Designing an antibody Fv against ribosomal protein mL49

How can an antibody hold a surface that combines several arginines with exposed loop backbone? Arginine offers both a positive charge and a long chain to lie against, while backbone needs well-placed hydrogen-bond partners. This is the problem posed by a site on the large ribosomal subunit protein mL49 from Agaricomycetidae. All structures and effects on binding here are computed, not measured, and reflect how a structure prediction model judges the interface.

Target sequence: MTKGSRALSTSPVLASTATGHPYSVPRNSRGSLPVYTDIRNAGTRHQTLIRNIDGDPNALVKDLTKALFSDLAHVRVQVTHHRHIVISGGRFKHKIVDWLKAKGF

Starting Fv: VH: QVQLQQPGAELVKPGASVKLSCKASGYTITDYFTNWVKQRPGQGLEWIGNVLPEEGMINYNEKFKNKATLTVDTSSSTAYMQLSSLTSDDSAFYYCVRSEGDYDWYWGQGTLVTVSA VL: EIVMTQAAPSVPVTPGESVSISCRSSKSLYDPDYGTDLNWFLQRPGQSPQLLIYRVSERHSGVPDRFSGSGSETAFTLRTSRVEAEDVGVYYCMQALRDLITFGSGTKLELK

This is the structural model for those sequences.
């Protein structure tokens, strides 16, 4: 029932969140969505990281892949470290940020 | 619709400089790496370097650091490579190449640079 | 830094034969956060290069399934099982680790 509002970050969000999804993507301390780019290997490694997902990150992977990457077989979307998502295979930061905003985050 | 327009040829004298152009259309030039690749006639490929303007990234092959200067003019959607102190060893095809990640590669048709007295 | 070696400068083939093209790197191309950064390009006569295979074994869109890539760390192979006339050209391996792209010397595939 209660999420332990004072003991954050380690408590999973219940399936029913303020946005109506089984996950949420809280904004960072600067008020921005926690979506970051990591470009290595002269551009061949181009990754976007979504950090600090609450709730079910696998559900977010499923929705994100279906919405944005279903026609892009080369794009890999993976959960890392239980709470982060790494998207590989291209330049997607702005597309992901816009999609998250449209979902109410 | 992605197109990279390069002039077909440039004839230049030894010791001079040349500025090769690569006009991009069908995309926003600042959002992608523009790479430059040298190929002497009948020979292999050598990567010179690339630029990603949105991230302020420029990478050079050390072999070309004193030969090539890479720039991008966003207002004209054109990437440039200046080659300095030209010698016959610089006679080659030069490709501009758009890349993003490991999958998205578009090559221009190349410019044949001939260095001749 | 990383030297890419293709030992065979050319390979003559008969249409319908299988062929393998080898590429070796002087250092491991494995990146634990990404995968192995080994790619294959084909340059057909009179054309610009085109991507065939990325990350060792992934075919680019539109590349026939008779092409396959394999290998690990420092030793890599491109295979084509039924050579066709359109397969004529020069095959280059390529890597990009440490922000330096290097190509192999190329292997020319020619029909008899």
């Amino acid at each position: 029932m209660t999420k332990g509002s004072r003991a954050l970050s380690t408590s999973p969000v219940l399936a029913s969140t303020a946005t109506g999804h089984p996950y949420s993507v809280p904004r960072n301390s600067r008020g921005s969505l926690p979506v970051y780019t990591d470009i290595r290997n002269a551009g061949t490694r181009h990754q976007t990281l979504i950090r600090n997902i609450d709730g079910d990150p696998n559900a977010l992977v499923k929705d994100l892949t279906k919405a944005l990457f279903s026609d892009l077989a080369h794009v890999r979307v993976q959960v890392t470290h239980h709470r982060h998502i790494v998207i590989s295979g291209g330049r997607f930061k702005h597309k992901i940020v816009d999609w998250l905003k449209a979902k109410g985050f | 619709q992605v197109q990279l327009q390069q002039p077909g040829a440039e004839l230049v004298k030894p010791g001079a400089s040349v500025k090769l152009s690569c006009k991009a259309s069908g995309y926003t030039i600042t959002d992608y790496f523009t790479n430059w690749v040298k190929q002497r006639p009948g020979q292999g490929l050598e990567w010179i370097g690339n630029v990603l303007p949105e991230e302020g990234m420029i990478n050079y092959n050390e072999k070309f650091k004193n030969k090539a200067t890479l720039t991008v003019d966003t207002s004209s959607s054109t990437a440039y490579m200046q080659l300095s102190s030209l010698t016959s060893d610089d006679s080659a095809f030069y490709y501009c190449v758009r890349s993003e990640g490991d999958y998205d590669w578009y090559w221009g048709q190349g410019t044949l640079v001939t260095v001749s007295a | 830094e990383i030297v890419m070696t293709q030992a065979a400068p050319s390979v003559p083939v008969t249409p319908g034969e299988s062929v393998s093209i080898s590429c070796r790197s002087s250092k491991s191309l494995y990146d634990p956060d990404y995968g192995t950064d080994l790619n294959w390009f084909l340059q057909r006569p009179g054309q610009s290069p085109q991507l065939l295979i990325y990350r060792v074994s992934e075919r680019h869109s539109g590349v026939p399934d008779r092409f396959s890539g394999s290998g690990s760390e420092t030793a890599f192979t491109l295979r084509t099982s039924r050579v066709e006339a359109e397969d004529v050209g020069v095959y280059y391996c390529m890597q990009a680790l440490r922000d330096l792209i290097t190509f192999g010397s190329g292997t020319k595939l020619e029909l008899k």

Binder residues carry HC for the heavy chain or LC for the light chain, and unprefixed residues belong to the target. Numbering is sequential along each chain. Each mutant is built on and compared with the baseline, the best design so far.

1. LC D33E with LC D37G underperforms the starting design in silico. LC D33 makes a backbone hydrogen bond to Q47, which the glutamate only grazes, and the glycine gives up the bond from LC D37 to T44. Either substitution could be responsible, and neither is kept.

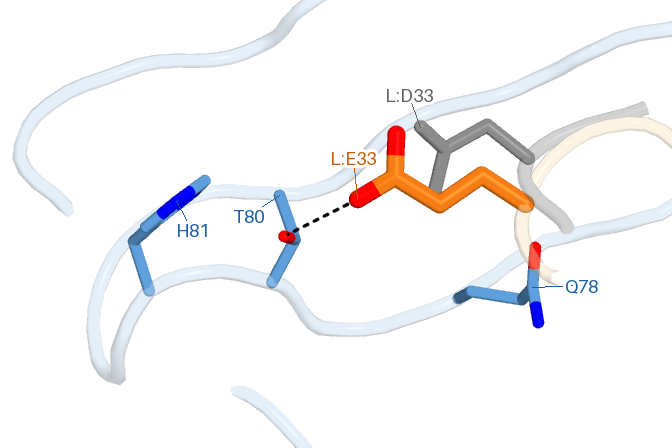
LC D33E near target Q78, T80 and H81, with the old binder laid onto the new pose, the old side chain gray, the new one orange and target residues blue. Only one of the repeated predictions is pictured each time, with dashes for its possible hydrogen bonds; the description keeps to bonds found in a majority of the models.

2. HC D31T with HC E54D increases predicted affinity and becomes the baseline. Both original acids form salt bridges with R91. The shorter HC D54 keeps its bridge, while HC T31 only brushes the arginine. One acidic partner may be enough for R91, though the contacts do not explain the gain.

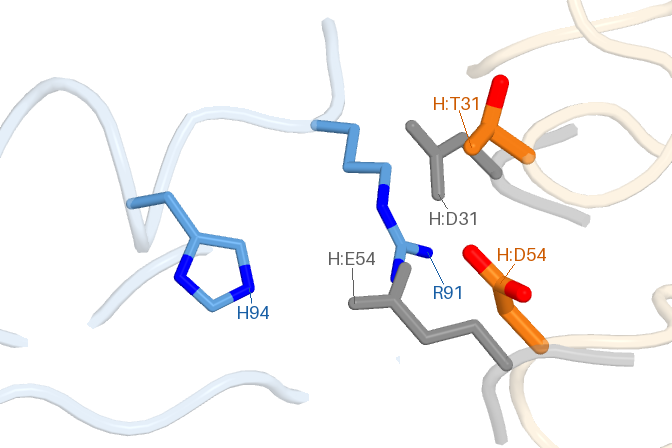
HC E54D and HC D31T with target R91 and H94.

3. LC D31N is predicted to weaken binding greatly. The aspartate forms a salt bridge with R45, whereas asparagine, similar in size but neutral, finds no stable partner. Across the interface, HC E100 also loses its packing against G90 and R91. The negative charge probably anchors the light chain.

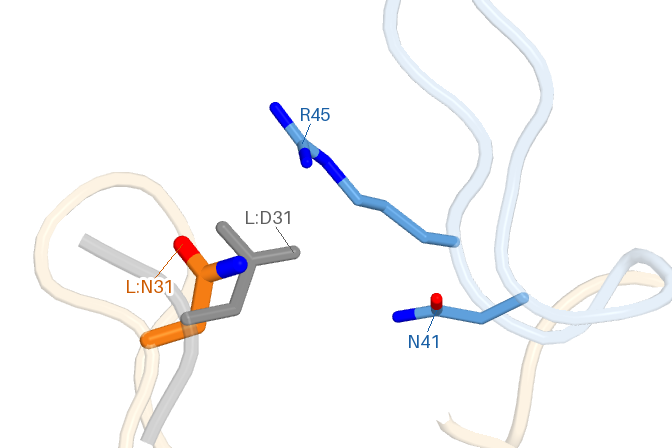
LC D31N with target N41 and R45.

4. LC D37N leaves predicted affinity about level, so the baseline stands. The hydrogen bond to T44 fades to a faint contact, while LC R55 gains a bond to the H74 backbone. This aspartate appears much easier to spare than LC D31.

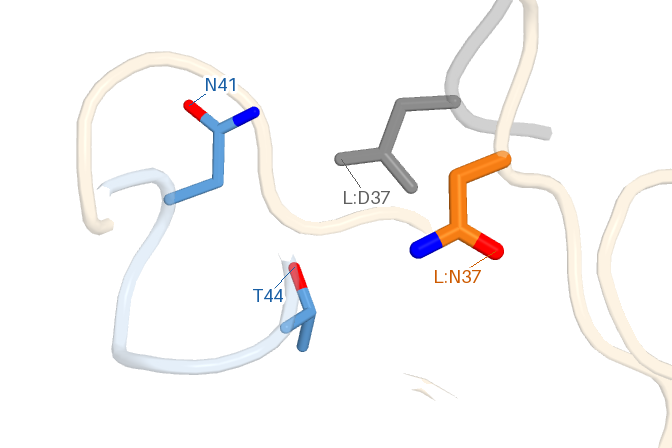
LC D37N with target N41 and T44.

5. HC E100Q outperforms the baseline in silico and is carried forward. Like glutamate, the glutamine lies against G90 and R91 and hydrogen-bonds to the R91 backbone, but it gives up the bond and packing with H46. A neutral amide may suit this spot because it can bond to backbone without the cost of stripping water from a charge.

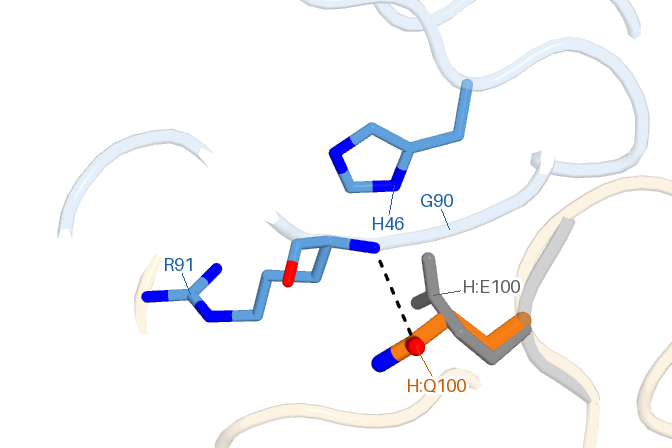
HC E100Q with target H46, G90 and R91.

6. LC R55D is far inferior by the score. The arginine rests against R76 despite their like charges, and the aspartate forms a salt bridge with R45 instead. Meanwhile the bridge from HC D54 to R91 disappears. Arginines can stack through their flat guanidinium groups, so the original pairing may be more useful than its charges suggest.

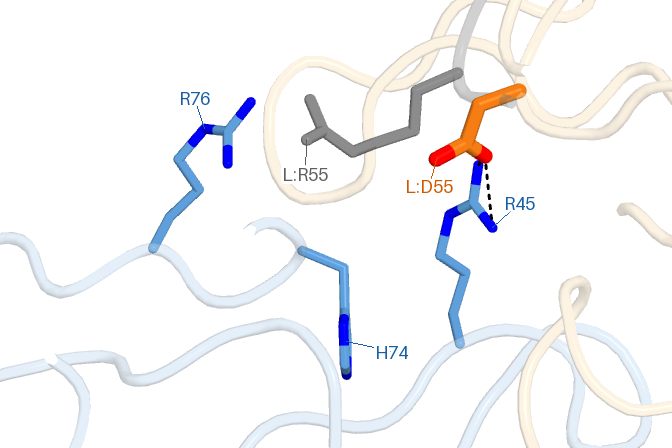
LC R55D with target R45, H74 and R76.

7. LC R55S sharply decreases predicted affinity. Serine leaves R76 and makes only slight contact with R45, and LC D31 loses its salt bridge to R45. Since an acidic and a neutral replacement both fare badly, the likely common cause is loss of the long side chain that reaches R76.

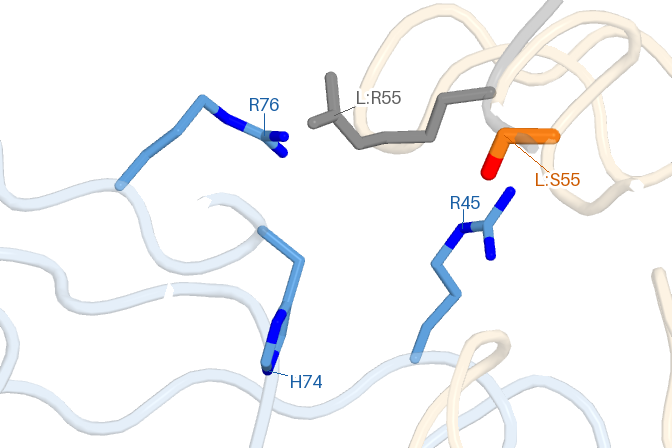
LC R55S with target R45, H74 and R76.

8. HC M57I with HC G101L falls far below the baseline in silico. Isoleucine still contacts I39. Leucine keeps the glycine's backbone bond to G43 and adds packing against H46, G89 and G90, but HC T31 and HC Q100 stop packing against R91. The added bulk may displace its neighbours, although the two substitutions cannot be separated.

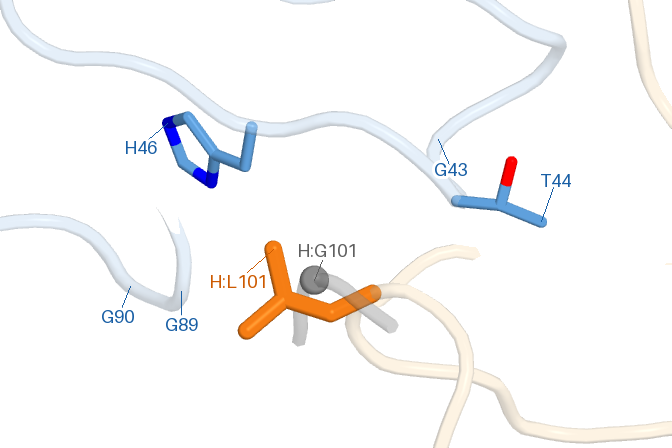
HC G101L with target G43, T44, H46, G89 and G90.

9. LC D31W is predicted to make binding much weaker. Tryptophan lies against R45 in place of the salt bridge, with no other contact changes evident. Aromatic rings often pair well with arginine, but this result and LC D31N together suggest that R45 needs a carboxylate here.

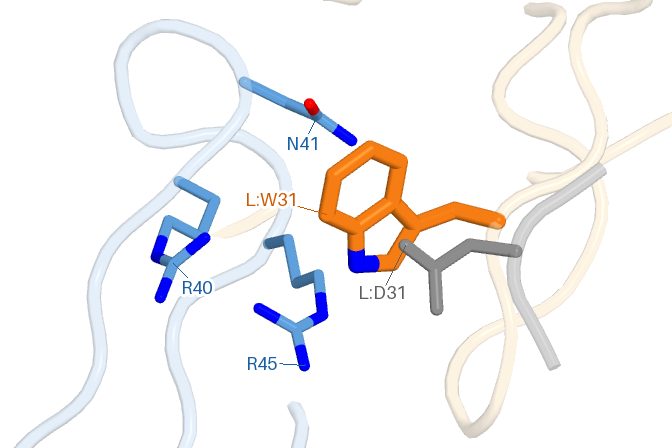
LC D31W with target R40, N41 and R45.

10. HC D54E with LC R98N is superior by the score and becomes the baseline. The restored glutamate keeps the R91 salt bridge. LC R98 hardly contacts N41, whereas LC N98 hydrogen-bonds to it through its own backbone. LC Y54 and LC R55 also gain contacts with H74. A better-seated light chain is plausible, but neither substitution can claim the gain alone.

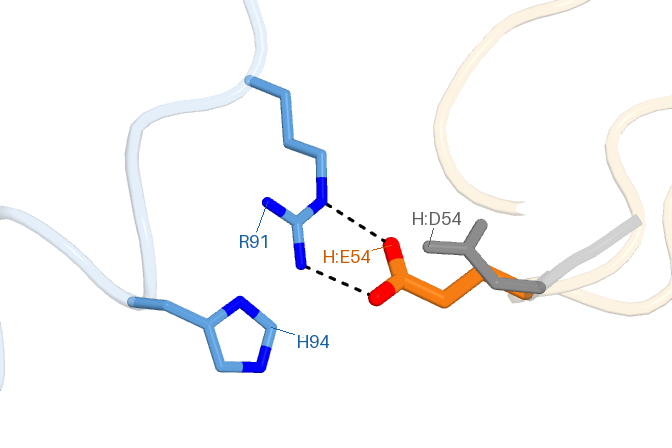
HC D54E with target R91 and H94.

11. HC D102N with LC N98P underperforms by a wide margin in silico. Both positions still make backbone hydrogen bonds, to T44 and N41 respectively. Elsewhere, HC F33 leaves A42, and HC Q100 loses G90 and its bond to R91. The lost charge or the rigid proline may shift the loops, but the local contacts do not say which.

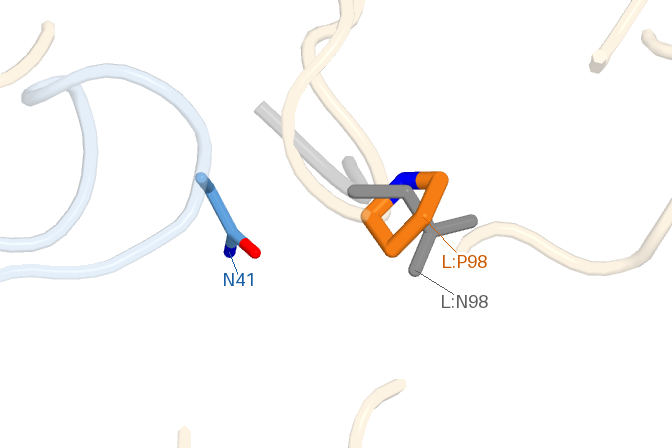
LC N98P with target N41.

12. HC T31D makes no clear difference to predicted affinity, and the baseline keeps threonine. Both residues rest against R91, and aspartate adds a salt bridge. With HC E54 already paired to that arginine, a second acid seems to add little.

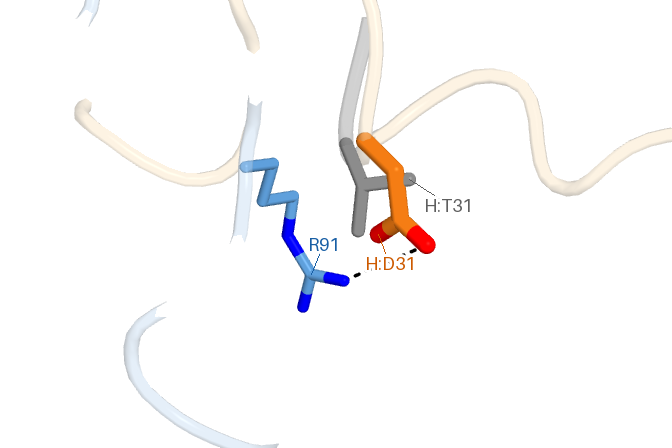
HC T31D with target R91.

13. HC E54G with HC G101D causes a large decrease in predicted affinity. HC G54 loses the R91 salt bridge, though HC E55 takes up one instead. HC D101 keeps the G43 bond and adds bonds to H46 and packing against H46 and G89. As with HC G101L, new contacts here accompany a poorer design, but a second substitution again clouds the cause.

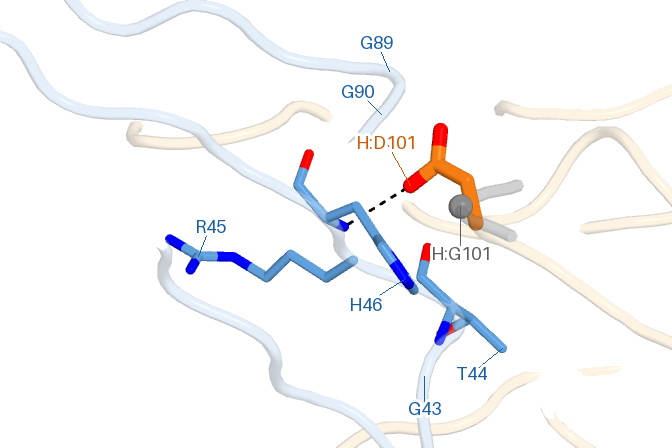
HC G101D with target G43, T44, R45, H46, G89 and G90.

14. HC Y103S is inferior by the score. Tyrosine lies against H74, which the small serine scarcely reaches, and LC R55 loses its bond to the H74 backbone. The ring probably supplies a broad face for the histidine and steadies nearby contacts.

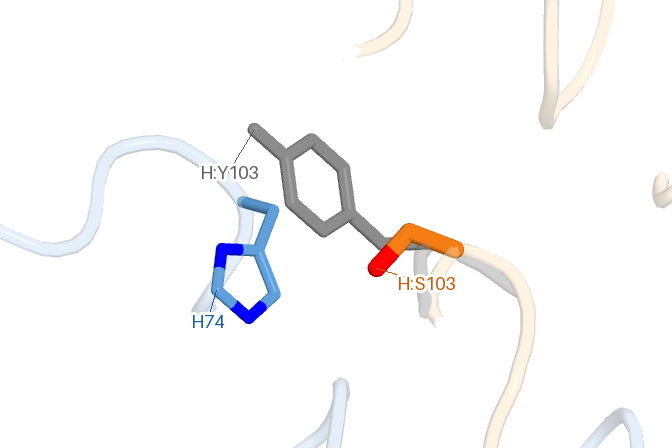
HC Y103S with target H74.

15. HC N59M with HC Y103Q is predicted to weaken binding severely. Methionine turns a marginal contact with A42 into packing, and glutamine still meets H74. However, HC F33 loses A42 and HC E55 loses I39. Crowding around A42, loss of the aromatic ring, or both could account for the result.

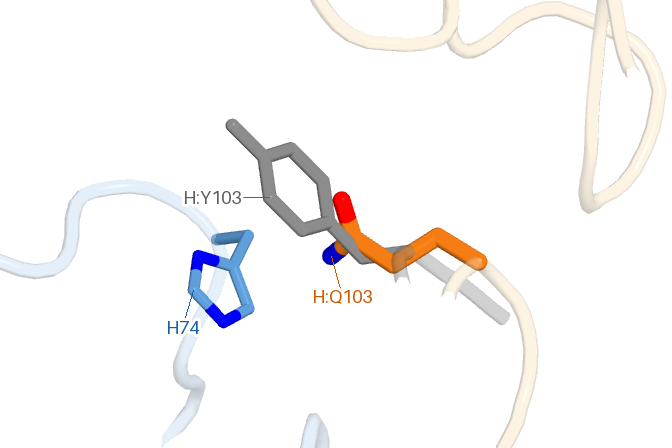
HC Y103Q with target H74.

16. HC F33M heavily underperforms in silico. Phenylalanine covers I39, A42 and G43, while methionine retains only G43. HC Q100 also loses its G90 contact and R91 bond. A flat, rigid ring seems to fit this strand and loop better than a flexible chain, even a hydrophobic one.

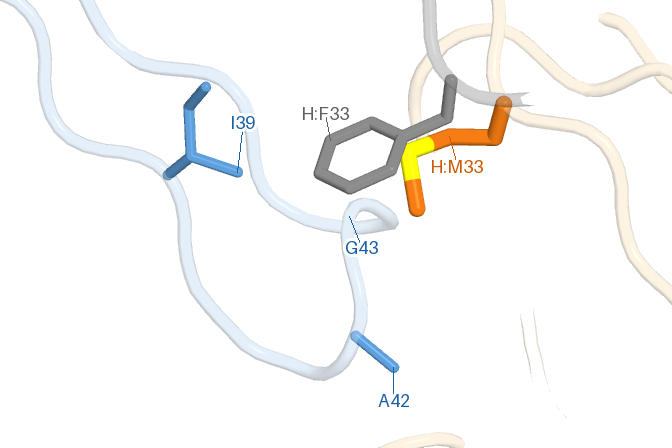
HC F33M with target I39, A42 and G43.

17. HC T31D with HC Q100E decreases predicted affinity. HC D31 makes only a glancing contact with R91, and HC E100 regains H46 while retaining G90 and R91. Because HC T31D alone changes little and HC E100Q alone improves the prediction, the glutamate is the likelier cause.

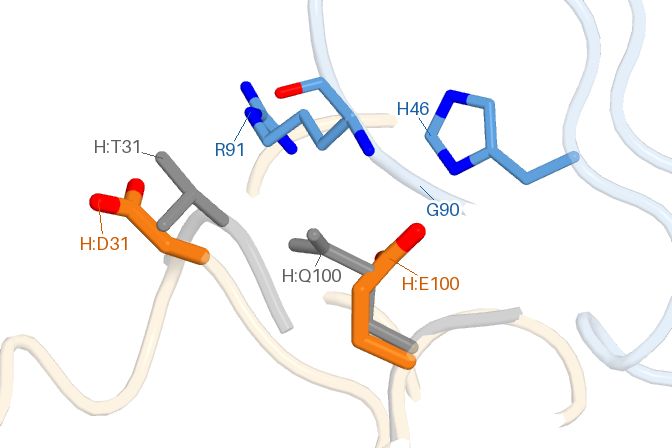
HC Q100E and HC T31D with target H46, G90 and R91.

18. HC E54D with HC D102P ranks below the baseline in silico. The R91 salt bridge survives, but proline contacts G89 and loses the backbone bond to T44. LC Y34 also loses its bonds to T44 and R76. Proline has no backbone NH to donate, making it the more plausible culprit, though it is not tested alone.

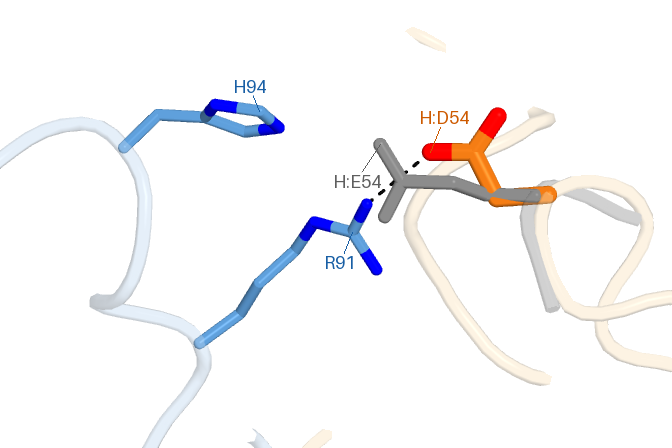
HC E54D with target R91 and H94.

The best design overall is mutant 10, which carries HC D31T, HC E100Q and LC R98N, with HC E54 back as it began. It far outperforms the starting Fv in silico, and its interface is predicted with confidence.

Final Fv: VH: QVQLQQPGAELVKPGASVKLSCKASGYTITTYFTNWVKQRPGQGLEWIGNVLPEEGMINYNEKFKNKATLTVDTSSSTAYMQLSSLTSDDSAFYYCVRSQGDYDWYWGQGTLVTVSA VL: EIVMTQAAPSVPVTPGESVSISCRSSKSLYDPDYGTDLNWFLQRPGQSPQLLIYRVSERHSGVPDRFSGSGSETAFTLRTSRVEAEDVGVYYCMQALNDLITFGSGTKLELK

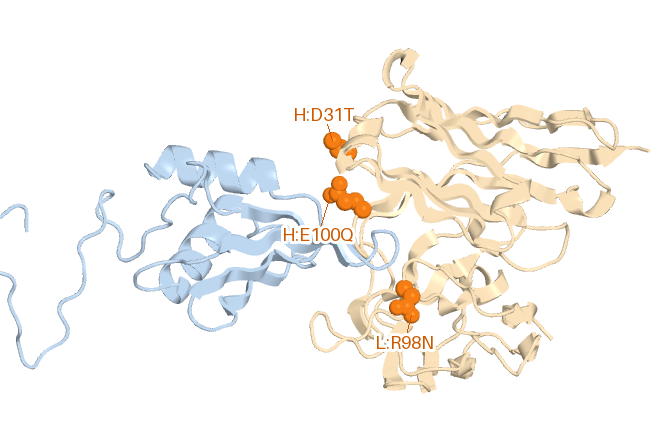
The final complex, with the target pale blue, the binder pale orange and side chains that differ from the start shown as orange spheres.

The predictions favor treating each target arginine differently. R45 wants the carboxylate of LC D31, and R76 wants the long LC R55 despite its charge. R91 is served by an acid at HC position 54 and neutral HC Q100 along its backbone, with threonine or aspartate acceptable at HC position 31.

They also favor aromatic rings at HC F33, over I39, A42 and G43, and at HC Y103, against H74. The loop from N41 to T44 is held by hydrogen bonds from HC N50, HC G101, HC D102, LC N98 and LC D99, largely involving backbone. On weaker evidence from paired substitutions, HC G101 is best left small and proline kept out of HC position 102 and LC position 98. Avoid removing the R45 salt bridge, shortening LC R55, replacing those rings, or assuming that an extra acid or contact will raise predicted affinity.